Target, a bacterial 4-fold beta flower domain-containing protein: MTIVHNLFDSSGEWIAFRIGKNIYNSDADWIGWLPWDDNDVVTTDGEYLGTITNENRLYYFSSKPYRGYPGYPGYPGYPGYPGYPGFAGYSPLPFGAEDVILPKPE

Starting binder, a nanobody (VHH): EVQLVESGGGVVQPGGSLRLSCAASGFTVGSSAMYWYRQAAGIERELIASILFDGKTYYVDSVKGRFTISRDNSENTMYLQMNSLRAEDTGLYYCAASVLQSIAEYVIYWGQGTLVTVSS

The site comprised the target's N-terminal strand and a loop rich in Tyr, Pro and Gly, from Tyr78 to Ala88. The binder's CDR3 paired with the strand through backbone hydrogen bonds to target Thr2, Val4 and Asn6, while side chains from all three CDRs and the framework lay against the loop. Numbering is sequential along each chain. All structures and outcomes here came from structure prediction rather than measurement, and real binding may differ. Each trial was made from, and compared with, the best design so far, called the template.

In trial 1, A33Y/Y58I/I103V reduced predicted binding. In the template, binder Ala33 grazed target Tyr81, binder Tyr58 rested on target Tyr78, and binder Ile103 nestled among target Phe8, Gly86, Phe87 and Ala88. The variant could not be placed reliably, so its contacts offered no explanation.

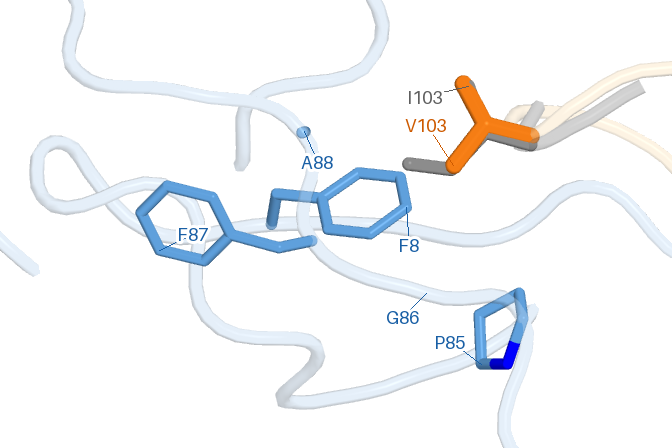
I103V near target Phe8 and Pro85 to Ala88, with the old side chain gray, the new one orange and target residues blue. Here and below, any dashes link polar atoms that lie close in one sampled model; the text goes by what most predictions agree on, which may be fewer bonds.

With V107T/I108S in trial 2, the modelled interaction got far weaker. CDR3 Val107 had covered target Met1, and its neighbor Ile108 had covered target Thr2 and Val4. No dependable pose emerged, but the polar replacements may have removed packing that supported the strand pairing.

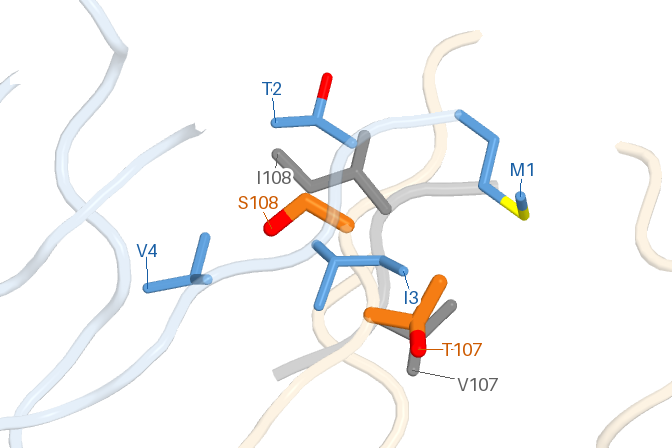
V107T/I108S beside target Met1 to Val4.

Trial 3, A104L/V107S, was computed to be strongly unfavorable. Binder Ala104 had paired with the backbone of target Asn6. Crowding there, or loss of the binder valine's contact with target Met1, could have been responsible, but the variant's placement was too uncertain to tell.

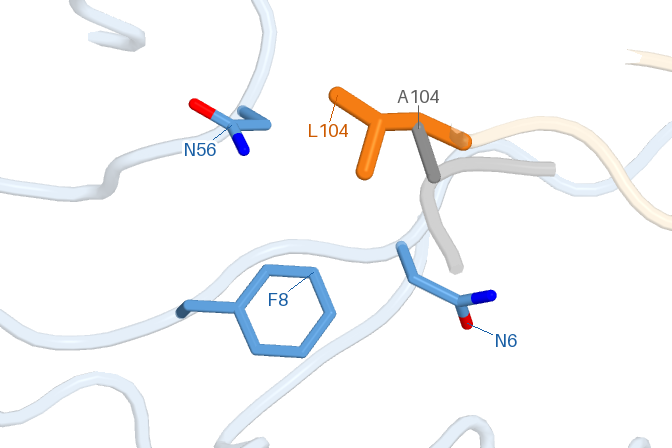
A104L near target Asn6, Phe8 and Asn56.

The single CDR1 mutation A33V improved predicted binding in trial 4. Where alanine had only brushed target Tyr81, valine reached target Pro82, probably filling a small nonpolar gap. Binder Ser98 also replaced binder Tyr106 as hydrogen-bond partner of that proline's backbone. A33V was carried forward.

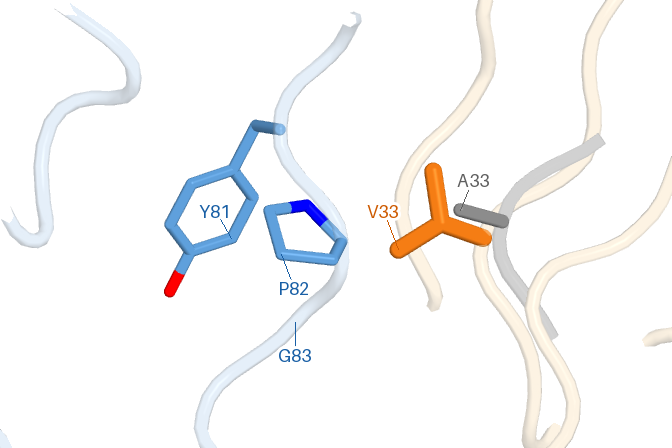
A33V beside target Tyr81, Pro82 and Gly83.

In trial 5, E105I/Y106S made predicted binding much stronger, and both mutations entered the template. Binder Ile105 kept the glutamate's contact with target Ile3 and added target His5. Binder Ser106 retained backbone pairing with target Val4 but gave up the tyrosine's extensive packing and its hydrogen bonds to the loop. Meanwhile, binder Ala104, Val107 and Tyr109 gained contacts with target Asn56, Ile3 and Met1, respectively. Removing the bulky ring may have let CDR3 settle along the strand.

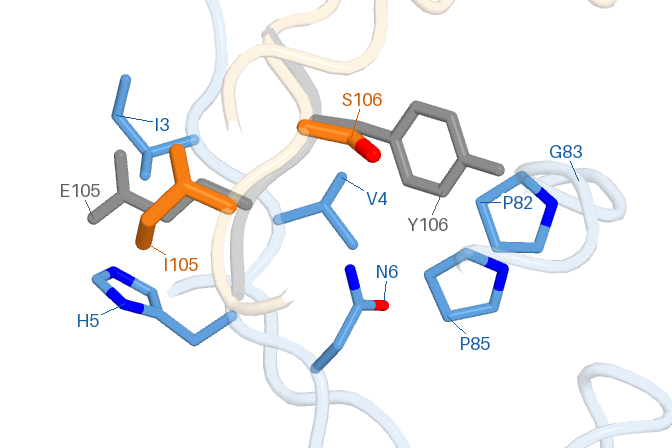
E105I/Y106S with target Ile3 to Asn6, Pro82, Gly83 and Pro85.

L52T/K56R/I105E left predicted binding essentially unchanged in trial 6. In CDR2, Thr52 touched target Tyr81 as leucine had, and position 56 stayed free. Binder Glu105 hydrogen-bonded to target His5, perhaps offsetting packing lost there and at target Met1, Ile3 and Asn56. This suggested, without isolating it, that Y106S had mattered more in trial 5.

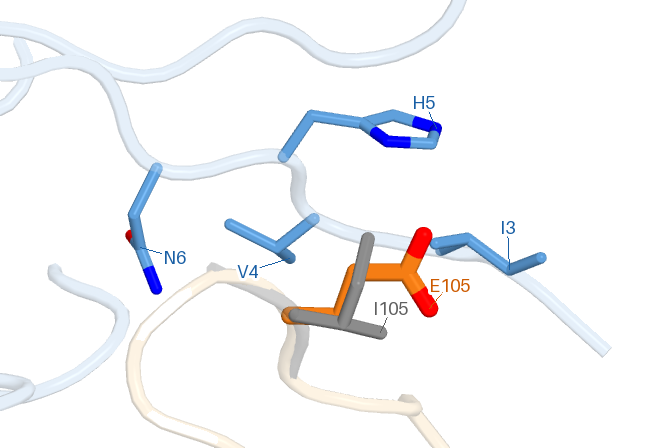
I105E beside target Ile3 to Asn6.

Trial 7 introduced Y35M/L100K/S106L, and the modelled interaction got weaker. Binder Met35 lost the tyrosine's contact with target Gly80 and its hydrogen bond to the backbone of target Tyr81. Binder Lys100 traded packing on target Pro85 for a bond to its backbone, while binder Leu106 added contacts with target Val4 and Pro82. Losing the CDR1 tyrosine was one plausible cause.

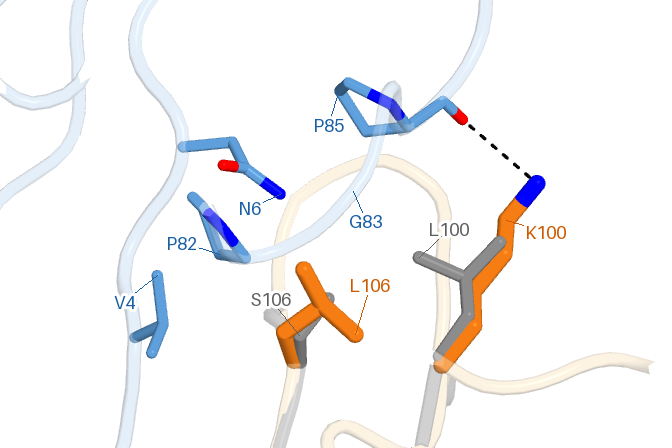
L100K/S106L near target Val4, Asn6, Pro82 and Pro85.

L52T/F53P/S106T, in trial 8, was computed to be favorable and became the template. Binder Thr106 kept the backbone pairing, packed against target Val4 and hydrogen-bonded to target Asn6. Binder Thr52 still met target Tyr81, binder position 53 made no lasting contact before or after, and binder Ser98 lost its packing on target Pro82. Threonine favors strands and offers both a methyl and a hydroxyl, which may explain the gain, although the CDR2 mutations could have contributed.

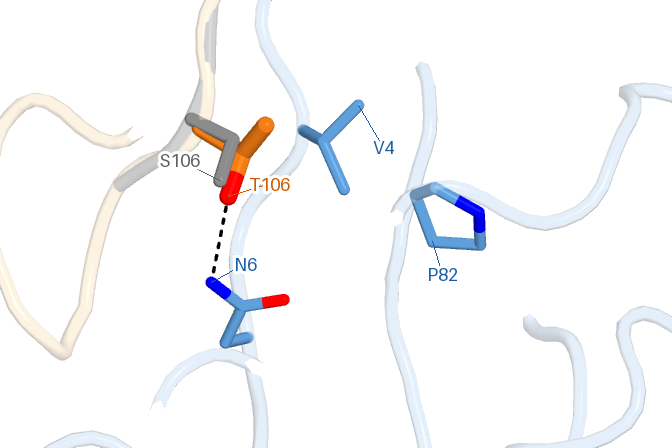
S106T with target Val4, Asn6 and Pro82.

After V33L/T52W in trial 9, predicted binding was weaker. Binder Val33 and Thr52 both lay against target Tyr81 in the template; leucine kept that contact, but tryptophan did not. Binder Tyr35 and Leu47 came off target Gly80 and Tyr78, while framework Tyr37 and Glu44 found new partners. The larger side chains seemed to have shifted the binder along the loop.

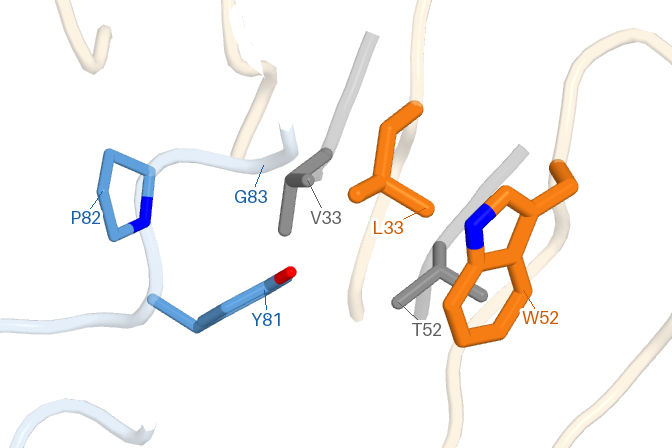
V33L/T52W beside target Tyr81, Pro82 and Gly83.

Trial 10, I103L/V107T/I108K, was computed to be about neutral. Binder Leu103 kept its backbone bond to target Asn6 but packed only on target Gly86. Binder Thr107 preserved the valine's contacts. Binder Lys108 left target Val4, lay along target Thr2 and bonded to the backbone of target Pro79. Its long aliphatic stem may have supplied packing that serine could not in trial 2, though the templates differed.

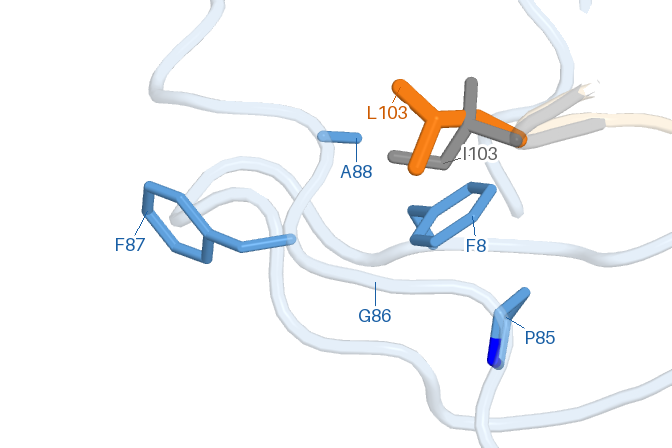
I103L near target Phe8 and Pro85 to Ala88.

With T52I in trial 11, predicted binding was effectively unchanged. Isoleucine touched target Tyr81 just as threonine had, suggesting that this CDR2 contact did not need a hydroxyl.

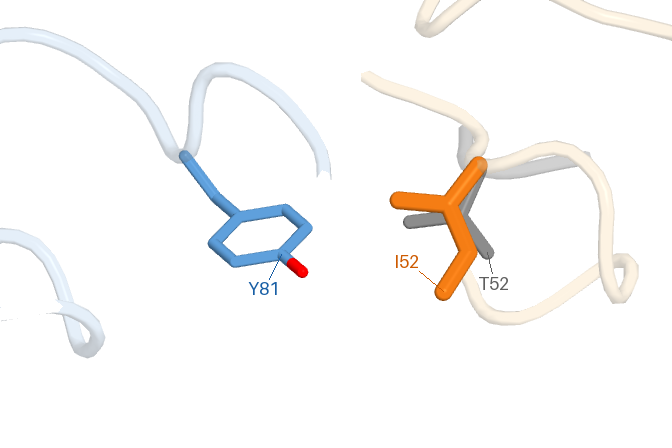
T52I beside target Tyr81.

In trial 12, V33Y/Y35W/T106Y greatly reduced predicted binding. All three rings contacted the target loop, with binder Tyr106 spanning target Pro82 to Pro85. However, binder positions 35 and 37 lost their hydrogen bonds to the loop backbone, and binder Tyr58 and Ile105 came away from target Tyr78 and Ile3. The added bulk probably made local contacts at the expense of the overall fit.

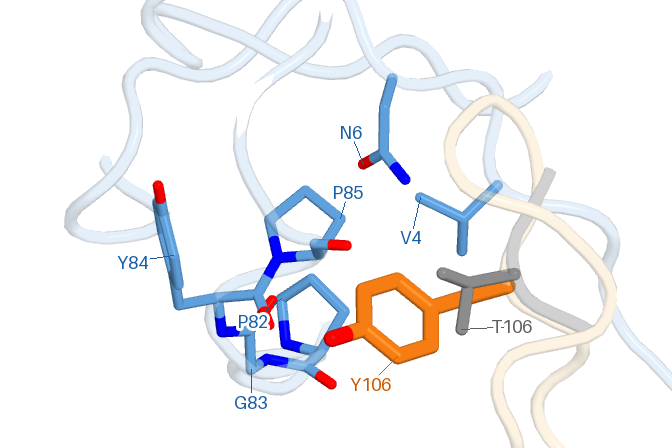
T106Y with target Val4, Asn6 and Pro82 to Pro85.

L100G made no clear difference to the modelled interaction in trial 13. Glycine gave up the CDR3 leucine's contact with target Pro85, which therefore appeared to contribute little.

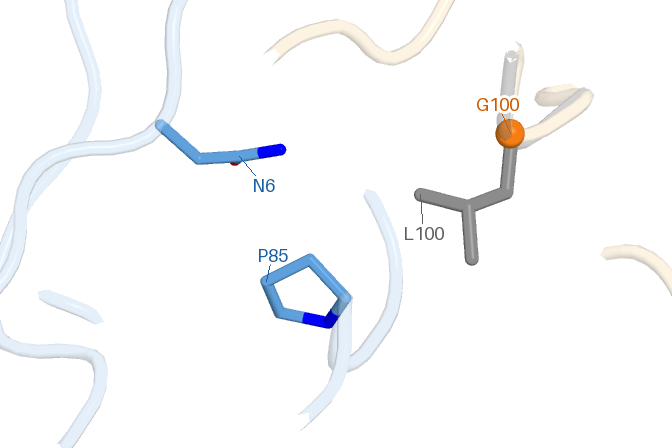
L100G near target Asn6 and Pro85.

Trial 14 combined I103P/V107Y, and predicted binding stayed about level. Binder Pro103 kept the backbone bond to target Asn6 but lost all the isoleucine's packing around target Phe8 and Phe87. Binder Tyr107 covered target Met1 and Ile3, as valine had. Either the lost packing was dispensable or the tyrosine compensated.

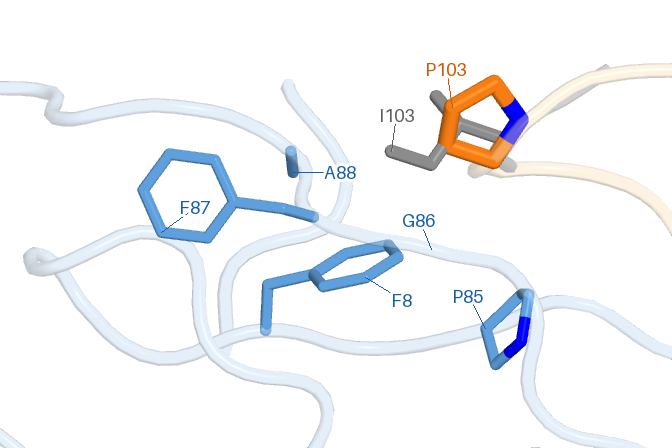
I103P near target Phe8 and Pro85 to Ala88.

In trial 15, L100W was computed to be roughly neutral. Tryptophan retained the contact with target Pro85 and added a hydrogen bond to its backbone. Such a bond may gain little if it merely replaces one to water.

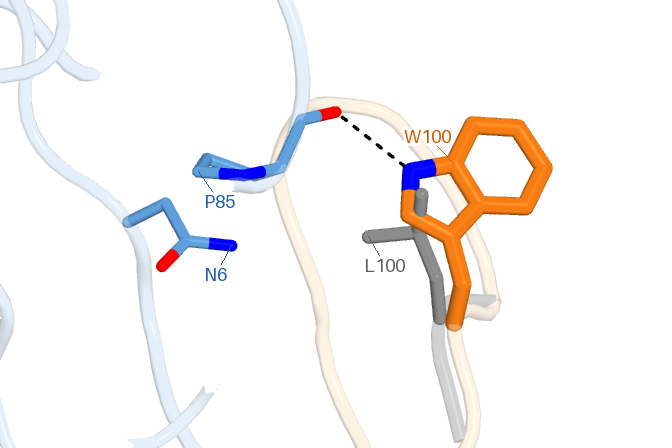
L100W near target Asn6 and Pro85.

V33I/Y35R/Y58G weakened the modelled interaction in trial 16. Binder Ile33 and Gly58 lost contact with target Tyr81 and Tyr78, respectively. Binder Arg35 still bonded to the backbone of target Tyr81, but packed on that residue instead of Gly80. Framework Tyr37 changed partners, and binder Ile105 and Thr106 lost packing on target Ile3 and Val4, suggesting that a disturbance at the loop had spread to the strand.

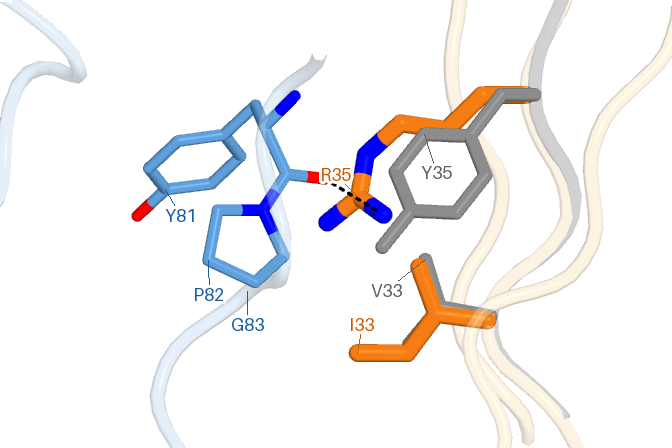
V33I/Y35R near target Tyr81 to Gly83, with the old binder laid onto the new pose.

The best design was the template from trial 8, carrying A33V/L52T/F53P/E105I/Y106T relative to the start. Its predicted binding was far stronger than the starting binder's, and its interface was modelled with confidence.

Final sequence: EVQLVESGGGVVQPGGSLRLSCAASGFTVGSSVMYWYRQAAGIERELIASITPDGKTYYVDSVKGRFTISRDNSENTMYLQMNSLRAEDTGLYYCAASVLQSIAITVIYWGQGTLVTVSS

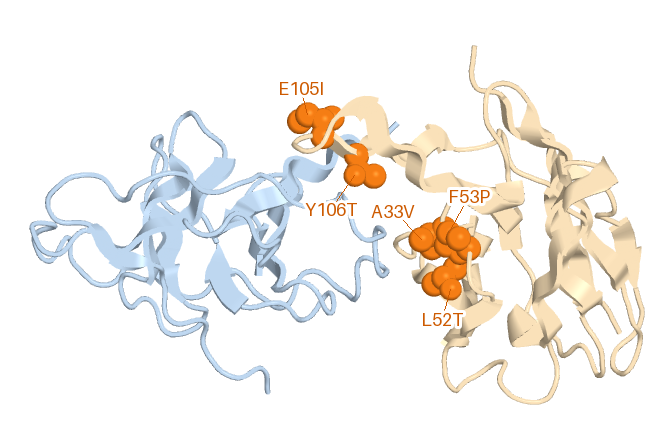
The final complex, with the target pale blue, the binder pale orange and side chains that differ from the start as orange spheres.

Overall, the predictions favored a binder whose CDR3 paired with the target strand through the backbone at positions 104, 106 and 108. They preferred a small hydroxyl-bearing residue at 106, with threonine in the best design. Isoleucine at 105 covered target Ile3 and His5, though glutamate was tolerated, and 108 seemed to need enough side chain to pack, as with isoleucine or lysine. Against the target loop, the favored binder had valine at 33, a modest side chain such as threonine or isoleucine at 52, and tyrosines at 35 and 58. Binder positions 100, 103 and 107 accepted varied residues. The combinations to avoid were those that added bulk at several of binder positions 33, 35, 52 and 106, replaced the loop-facing tyrosines, or put serine at 107 or 108, although none of these mutations was tested alone.